The target is a DUF5615 domain-containing protein.

Target sequence: MKFLVDMPLSPKTAKFLLSLGYDAIHLFEVSQITATDSEIIEMGKKQNRIILTMDLDFGTILAHTGASIPGVIIFRIRYATVDRVNFYLKKLLGTFTEGKIKNSVIVIEETRIRHRPLPIKSE

Starting nanobody, numbered sequentially along the chain: QVQLVESGGGLVQAGGSLRLSCAASGSIADFFAVGWYRQAPGKQRELVAAILITGRLKYADSVKGRFTLSRDNAKNTVYLQMNSLKPEDTAVYYCNVQDNRPYWGQGTQVTVSS

The predicted pose of the binder on its target:
Amino acid sequence: MKFLVDMPLSPKTAKFLLSLGYDAIHLFEVSQITATDSEIIEMGKKQNRIILTMDLDFGTILAHTGASIPGVIIFRIRYATVDRVNFYLKKLLGTFTEGKIKNSVIVIEETRIRHRPLPIKSE
Amino acid sequence: QVQLVESGGGLVQAGGSLRLSCAASGSIADFFAVGWYRQAPGKQRELVAAILITGRLKYADSVKGRFTLSRDNAKNTVYLQMNSLKPEDTAVYYCNVQDNRPYWGQGTQVTVSS
Repeated sequence: MKFLVDMPLSPKTAKFLLSLGYDAIHLFEVSQITATDSEIIEMGKKQNRIILTMDLDFGTILAHTGASIPGVIIFRIRYATVDRVNFYLKKLLGTFTEGKIKNSVIVIEETRIRHRPLPIKSE
Repeated sequence: QVQLVESGGGLVQAGGSLRLSCAASGSIADFFAVGWYRQAPGKQRELVAAILITGRLKYADSVKGRFTLSRDNAKNTVYLQMNSLKPEDTAVYYCNVQDNRPYWGQGTQVTVSS
């Protein structure tokens, strides 16, 4: 699995994924320019990277476009420290298959994980 | 592992024009961003112009209307057309691509005399 870690999350989360044997980059390491959510999605699509973010708008954009990739993991937890983000991320990766993650919007909350397969129908 | 070769710098009178070129070793259509930065002596490196993966163009306010960034995807080359040059445009100009990480050219000197 390959990952793209969005700016609200720490570069230390990308390093954590590398330590687990995944390919991961943080947007700060790549871009000197503030990227829009659409640009981040396009990069994730072209590079076959699952996006890690805290921004629910990624789900909305994917729903409007009807896209089947990229997969997105959205953290909606209180006090999203590096340790807490990494804890929930490792738990998700141990629970869900690569195929599920690559083609889904997954929202991680403290009490539940919400999983929505792509494409999302817009109504 | 993107290699970048810049060309087109030099000495020019105020009000003149130069065209910078940057040839990339990879497909420029697939980069997150491609463009130019500059650094004057004693200053921090600053963005001049970039094309993002969506086709969005971004220019520094100081160059808007005078500089035009374009690309030739068949040649994997990006161009910076610099018109109405001013002495304050004097800097080393660096080609930059942003892919899995940022990659930088070696720089080309632009000197604008008054």

All structures and binding effects described here are computed predictions, not measurements.

## Round 1: L52I

The binder's Leu52, in CDR2, rests against the target's Ile33 and Glu39. Does the L52I variant lose affinity? No, predicted affinity is preserved. Isoleucine meets the same two residues, probably because it is similarly sized and just as greasy. The starting design remains the current lead.

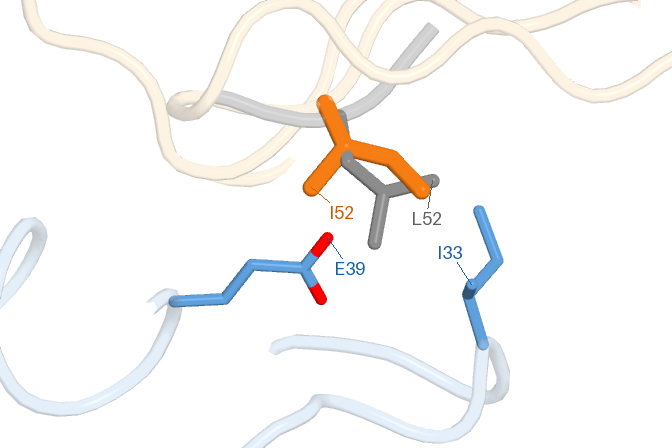
L52I beside the target's Ile33 and Glu39, with the old side chain gray, the new one orange and target residues blue. Throughout, dashed lines are the polar contacts of just the one model drawn; a bond that most other predictions lack is treated as absent in the text.

## Round 2: P102F

In the binder's CDR3, Pro102 grazes the target's Glu29, Val30 and Gln32. Can P102F be regarded as beneficial for binding? No, it is predicted to be detrimental. The variant has no reliable pose, so we can only infer that an aromatic ring is too bulky here. Proline stays.

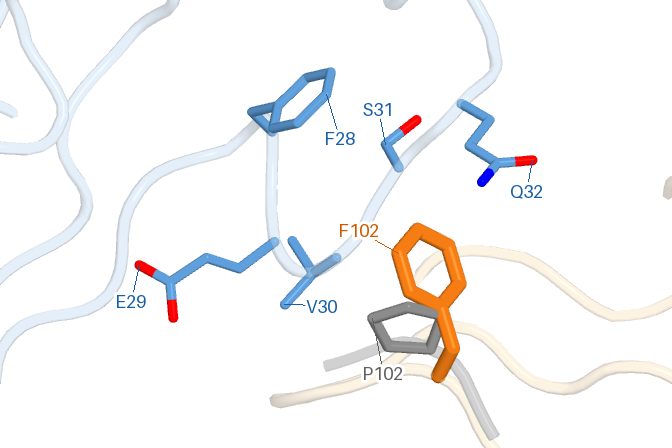
P102F with target residues Phe28 through Gln32.

## Round 3: F32N

The binder's Phe32, in CDR1, nestles among the target's Leu27, Val30, Ser31, Ala35, Glu39 and Met43. Is F32N an upgrade over the current lead? No, it's a large downgrade in predicted binding, with no convincing placement on the target. A small, polar asparagine probably cannot replace the ring's hydrophobic packing.

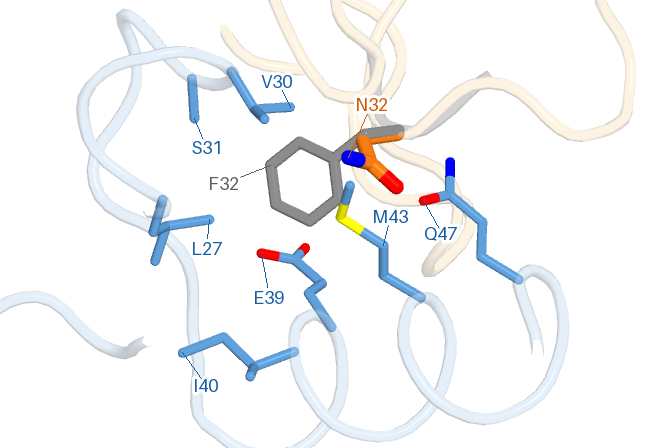
F32N laid onto the earlier design's pose, near target residues including Leu27, Val30, Glu39 and Met43.

## Round 4: R101N

Arg101, in the binder's CDR3, only brushes the target's Glu29 and Val30. Would R101N compromise the binder's hold? Yes, the modelled hold weakens, and the pose becomes uncertain. Asparagine is shorter and neutral, so it may give up an attraction to the acidic Glu29, which can act without tight contact.

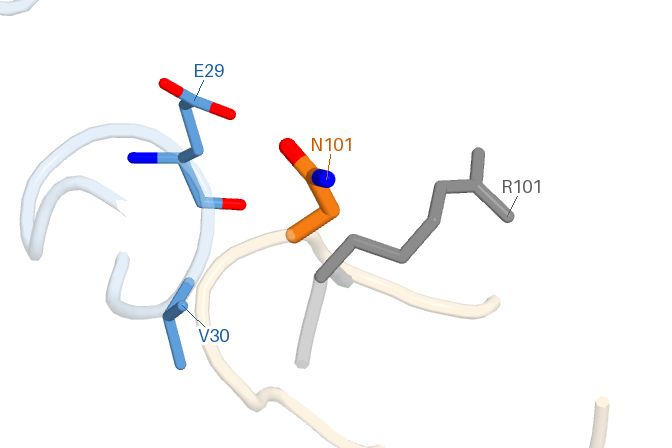
R101N laid onto the earlier design's pose, beside the target's Glu29 and Val30.

## Round 5: D99E

The binder's Asp99, also in CDR3, hydrogen-bonds to the target's Gln47. If we introduce D99E, should we expect better binding? Yes, an improvement is predicted, and this becomes the current lead.

Glu99 bonds to Gln47 through its backbone. The binder's Pro102 now leans on the target's Gln32, while its Phe32 loses packing with the target's Val30 and its Gln98 loses a hydrogen bond to the target's Ser31. The longer side chain may let the loop settle differently, though this mixed exchange does not clearly explain the gain.

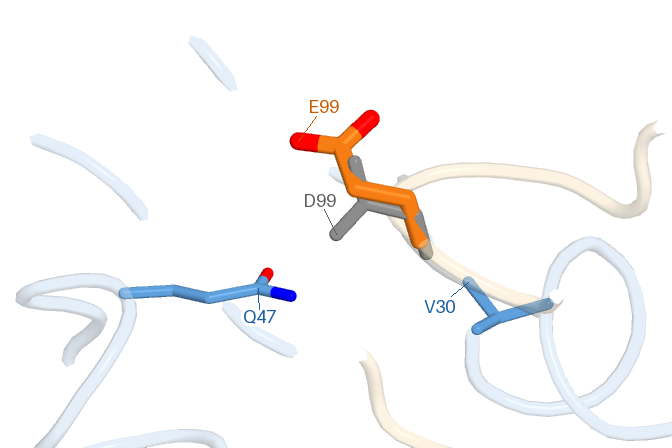
D99E with the target's Val30 and Gln47.

## Round 6: N100Q

Next along CDR3, the binder's Asn100 lightly touches the target's Ile25, Glu29, Val30 and Arg49. Does the N100Q variant lose affinity? Yes, predicted affinity falls sharply, and no dependable pose emerges. Such faint contacts hardly explain the drop, but asparagine may support a loop shape that the longer glutamine cannot.

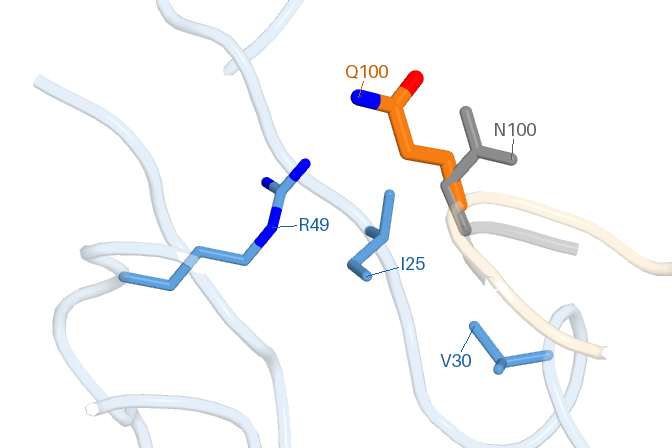
N100Q with the target's Ile25, Val30 and Arg49.

## Round 7: F32Y

In the current lead, the binder's Phe32 sits against the target's Ser31, Ala35 and Met43. Can F32Y be considered helpful for binding? No, it is predicted to be highly detrimental, leaving the pose unresolved. Tyrosine adds only a hydroxyl, which suggests that this site has little room or little tolerance for a polar group.

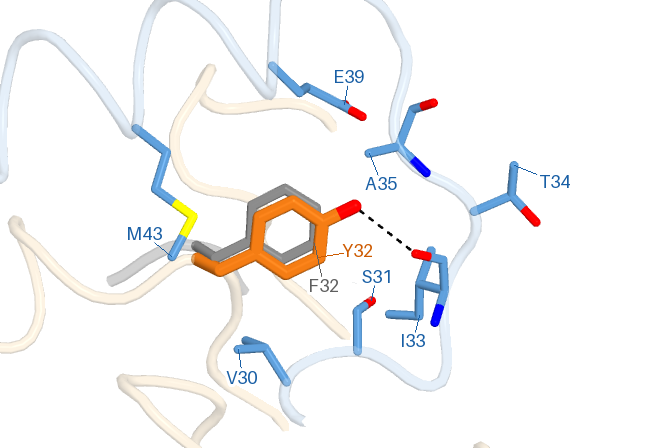
F32Y among target residues including Ser31, Ala35, Glu39 and Met43.

## Round 8: P102S

The binder's Pro102 now lies against the target's Val30 and Gln32. Is P102S an upgrade over the current lead? Yes, it's an upgrade in predicted binding, and it is carried forward.

Ser102 only skims the target's Glu29 and Val30. The binder's Gln98 regains its hydrogen bond to the target's Ser31, while giving up its packing on the target's Gln32 and its bond to that residue's backbone. Removing proline's rigid ring may help the loop adjust, provided the replacement is not as bulky as phenylalanine.

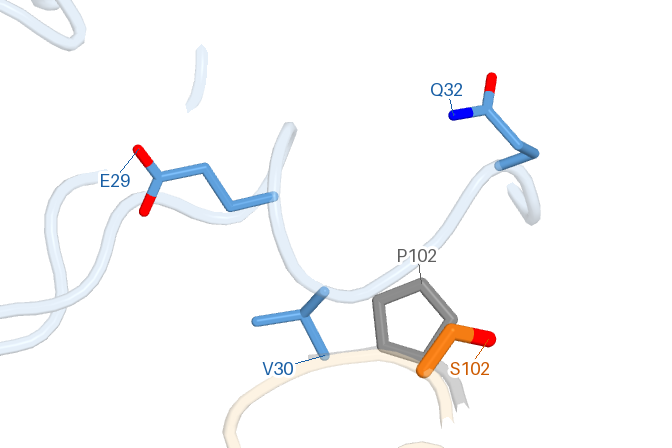
P102S with the target's Glu29, Val30 and Gln32.

## Round 9: E99Y and S102Q

The binder's Glu99 bonds through its backbone to the target's Gln47, and its Ser102 skims the target's Glu29 and Val30. Would E99Y and S102Q together compromise the hold? Unlikely; the predicted hold tightens, making this the current lead.

Tyr99 keeps the backbone bond and also packs against Gln47, while Gln102 lightly touches the target's Val30, Ser31 and Gln32. The added packing could contribute, but the swaps arrive together, so neither can take the credit alone.

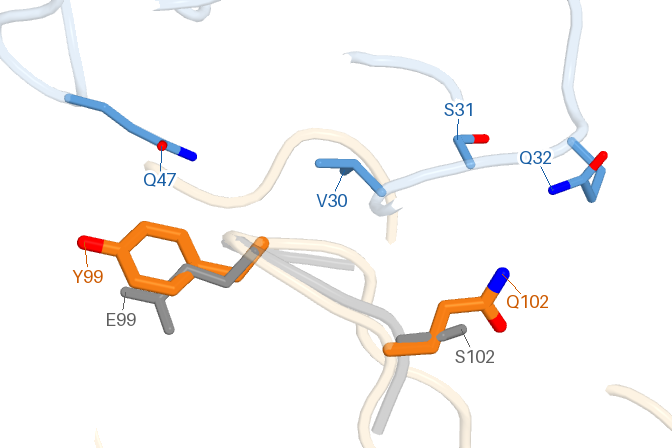
E99Y and S102Q with the target's Val30, Ser31, Gln32 and Gln47.

## Round 10: Q98E

In CDR3, the binder's Gln98 presses on the target's Val30 and Ser31 and hydrogen-bonds to the latter. If we make the Q98E swap, should binding improve? No, expect a decline.

Glu98 keeps those contacts and adds a bond to the backbone of the target's Gln32. The binder's Tyr37 and Gln102 also engage that residue, and its Phe32 meets the target's Glu39. The contacts therefore don't explain the loss. One possible cost is placing a negative charge against an already acidic surface.

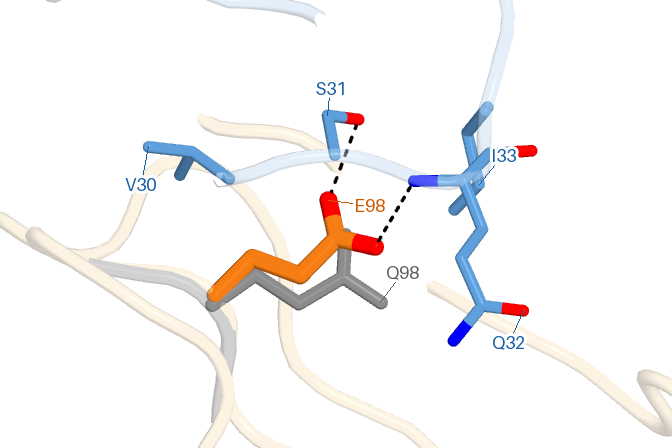
Q98E with the target's Val30, Ser31, Gln32 and Ile33.

## Round 11: R101K

The binder's Arg101 still brushes the target's Glu29 and Val30. Does the R101K variant lose affinity? No, computed affinity is about the same, and the lead is unchanged. Lysine makes the same light contacts. Unlike asparagine, it is long and positive, which fits the idea of an attraction to Glu29.

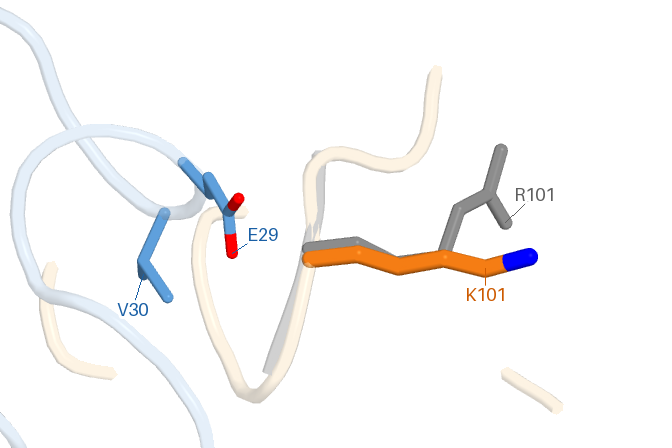
R101K beside the target's Glu29 and Val30.

## Round 12: R101W

Starting again from the binder's Arg101, with its light touch on the target's Glu29 and Val30, can R101W be regarded as beneficial? No, it is predicted to harm binding severely. Tryptophan finds no consistent contact with the target. It removes the charge, as asparagine does, and its bulk may disturb the loop as well.

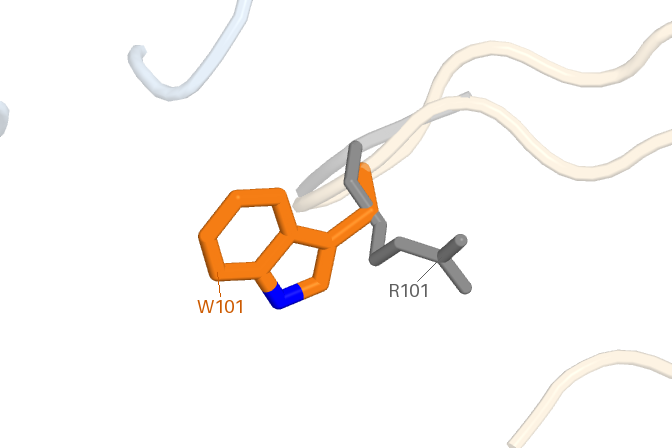
R101W with the old binder laid onto the new pose, and no target residue close enough to draw.

## Round 13: K58R

The binder's Lys58, in CDR2, lies against the target's Ile33. Is K58R an upgrade over the current lead? No, it's a sideways move in predicted binding, so lysine stays. Arginine only grazes Ile33, suggesting that close packing here matters little when a long, positive side chain remains.

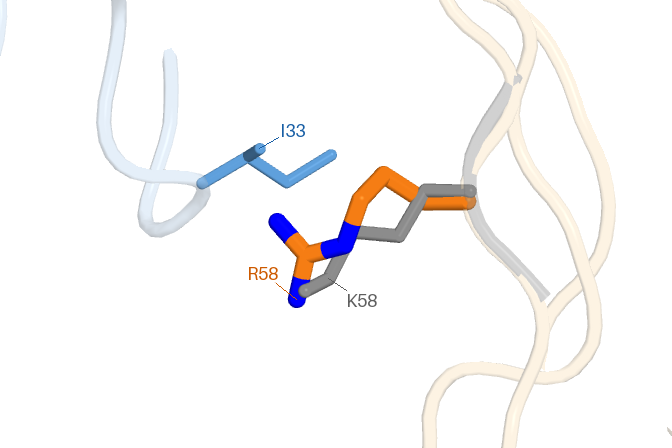
K58R beside the target's Ile33.

## Round 14: R56L

In CDR2, the binder's Arg56 forms a salt bridge with the target's Glu39 and a hydrogen bond to the backbone of the target's Thr34. Would R56L compromise the hold? Yes, the modelled hold is far weaker.

Leucine can make neither interaction and scarcely reaches Glu39. The binder's Leu52 and Ile53 also lose their packing on Glu39, and its Thr54 loses a hydrogen bond to it. Arginine appears to anchor the whole loop around this acidic residue.

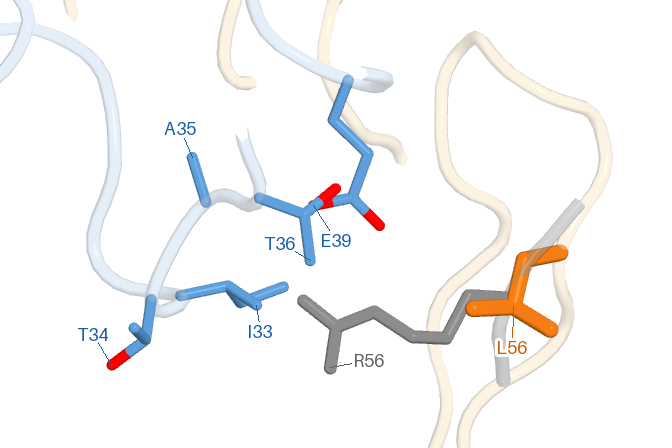
R56L with the target's Ile33, Thr34, Ala35, Thr36 and Glu39.

## Round 15: Y99G

The binder's Tyr99 holds the target's Gln47 through packing and a backbone hydrogen bond. If we introduce Y99G, should we expect better binding? No, expect a steep decline.

Gly99 loses both interactions, merely grazing the target's Ile25, Val30, Met43 and Gln47. The binder's Gln98 trades its bond with the target's Ser31 for contacts with the target's Gln32, which the binder's Tyr37 also meets. Without a side chain at position 99, the loop is probably too loose to stay seated on Gln47.

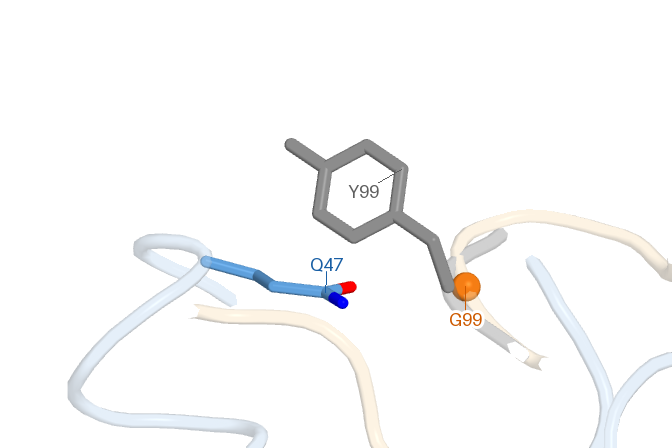
Y99G beside the target's Gln47.

## Round 16: F32S

Back in CDR1, the binder's Phe32 contacts the target's Ser31, Ala35 and Met43. Does the F32S variant lose affinity? Yes, much of the predicted affinity is lost. Serine reaches only Met43, and the binder's Gln98 loses its bond to the target's Ser31. Together with asparagine and tyrosine, this points to a site that needs a nonpolar side chain of about phenylalanine's size.

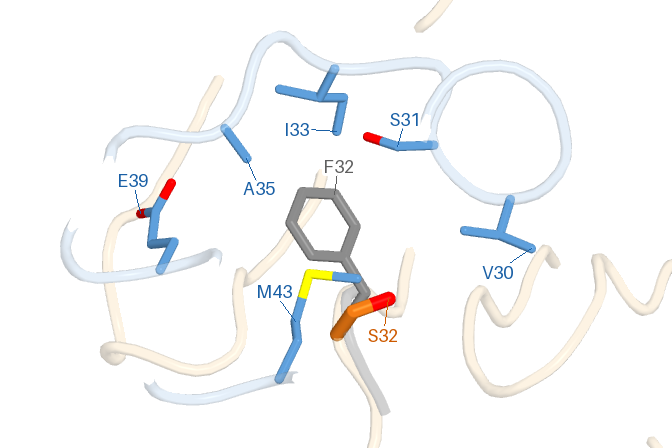
F32S among target residues including Ser31, Ala35 and Met43.

## Round 17: L52Y

The binder's Leu52 still rests on the target's Ile33 and Glu39. Can L52Y be counted as beneficial? No, it is strongly detrimental to predicted binding. Tyrosine touches the same residues, and the binder's Phe32 gains contact with Glu39, so the contacts offer no clear reason. Since isoleucine is tolerated, the larger ring may simply fit poorly.

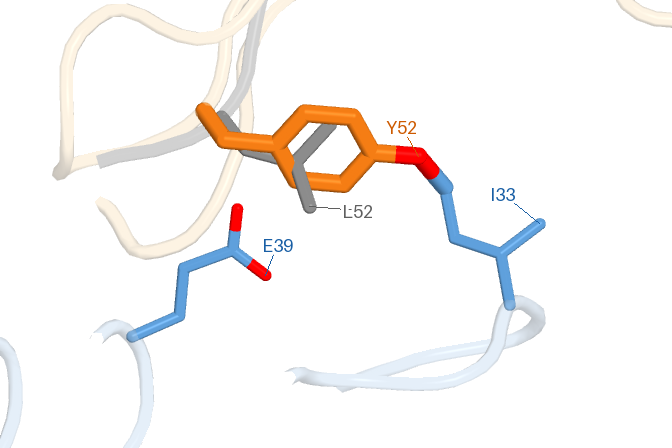
L52Y with the target's Ile33 and Glu39.

## Round 18: T54W

The binder's Thr54, in CDR2, both touches and hydrogen-bonds to the target's Glu39. Is T54W an upgrade over the current lead? No, it's a major downgrade in computed binding. Tryptophan lies against the target's Glu42 instead, while the binder's Phe32 picks up contact with Glu39. That packing apparently cannot replace a small, well-placed hydroxyl.

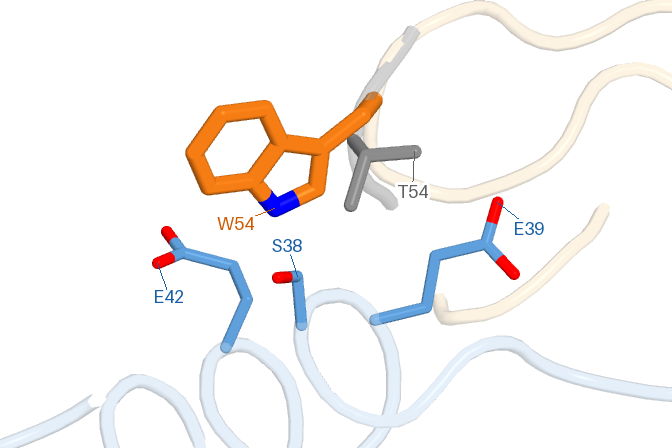
T54W with the target's Ser38, Glu39 and Glu42.

## Round 19: Y99H

The binder's Tyr99 packs against the target's Gln47 and bonds to it through the backbone. Would Y99H compromise the hold? Unlikely; the predicted hold stays about the same, and tyrosine is retained. His99 keeps the packing but loses the bond, while the backbone of the binder's Asp30 gains one to Gln47. A smaller ring seems sufficient, perhaps helped by that replacement bond.

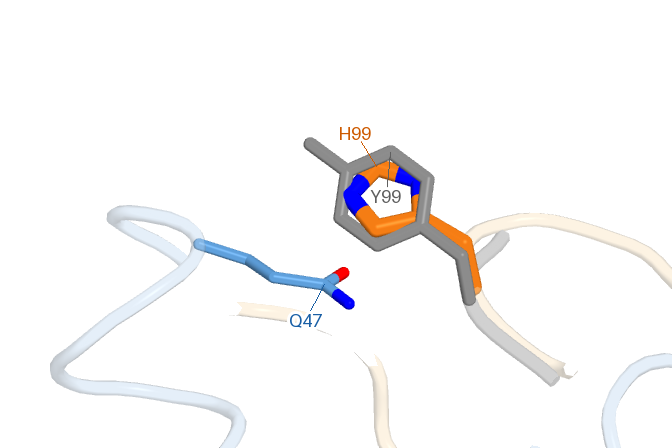
Y99H beside the target's Gln47.

## What the predictions favor

The best design is the lead from round 9, which differs from the start by D99Y and P102Q. It is predicted to bind far better than the starting nanobody, with a confidently modelled interface.

Final sequence: QVQLVESGGGLVQAGGSLRLSCAASGSIADFFAVGWYRQAPGKQRELVAAILITGRLKYADSVKGRFTLSRDNAKNTVYLQMNSLKPEDTAVYYCNVQYNRQYWGQGTQVTVSS

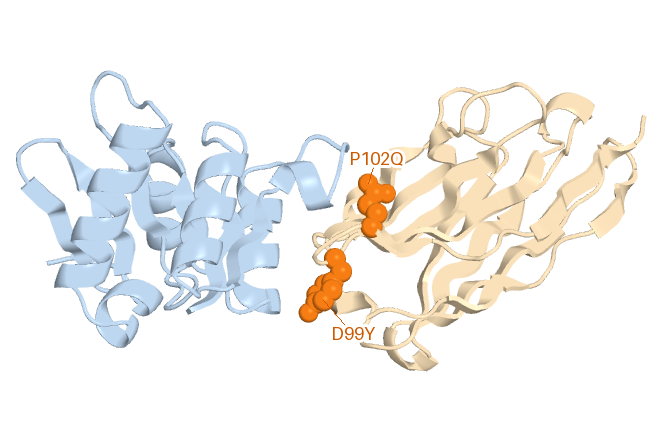
The final complex, with the target pale blue, the binder pale orange and side chains that differ from the start as orange spheres.

The predictions favor a binder that surrounds the target's helical Glu39 with CDR2. Binder Arg56 supplies the salt bridge and Thr54 a hydrogen bond, while position 52 suits a compact aliphatic side chain such as leucine or isoleucine. Binder Ile53, never swapped, covers the target's Glu39, Glu42, Met43 and Lys46, and position 58 accepts lysine or arginine. In CDR1, Phe32 fills the site formed by the target's Ser31, Ala35 and Met43, and every replacement tried fares far worse.

In CDR3, the predictions favor a neutral Gln98 against the target's Val30 and Ser31, and tyrosine or histidine at position 99 against the target's Gln47. They also favor keeping the binder's Asn100 and a positive side chain at 101 despite their faint contacts, with serine or glutamine at 102.

The binder swaps to avoid are polar groups at 32, large rings at 52, 54, 101 or 102, a negative charge at 98, glycine at 99, and loss of the positive charge at 56 or 101.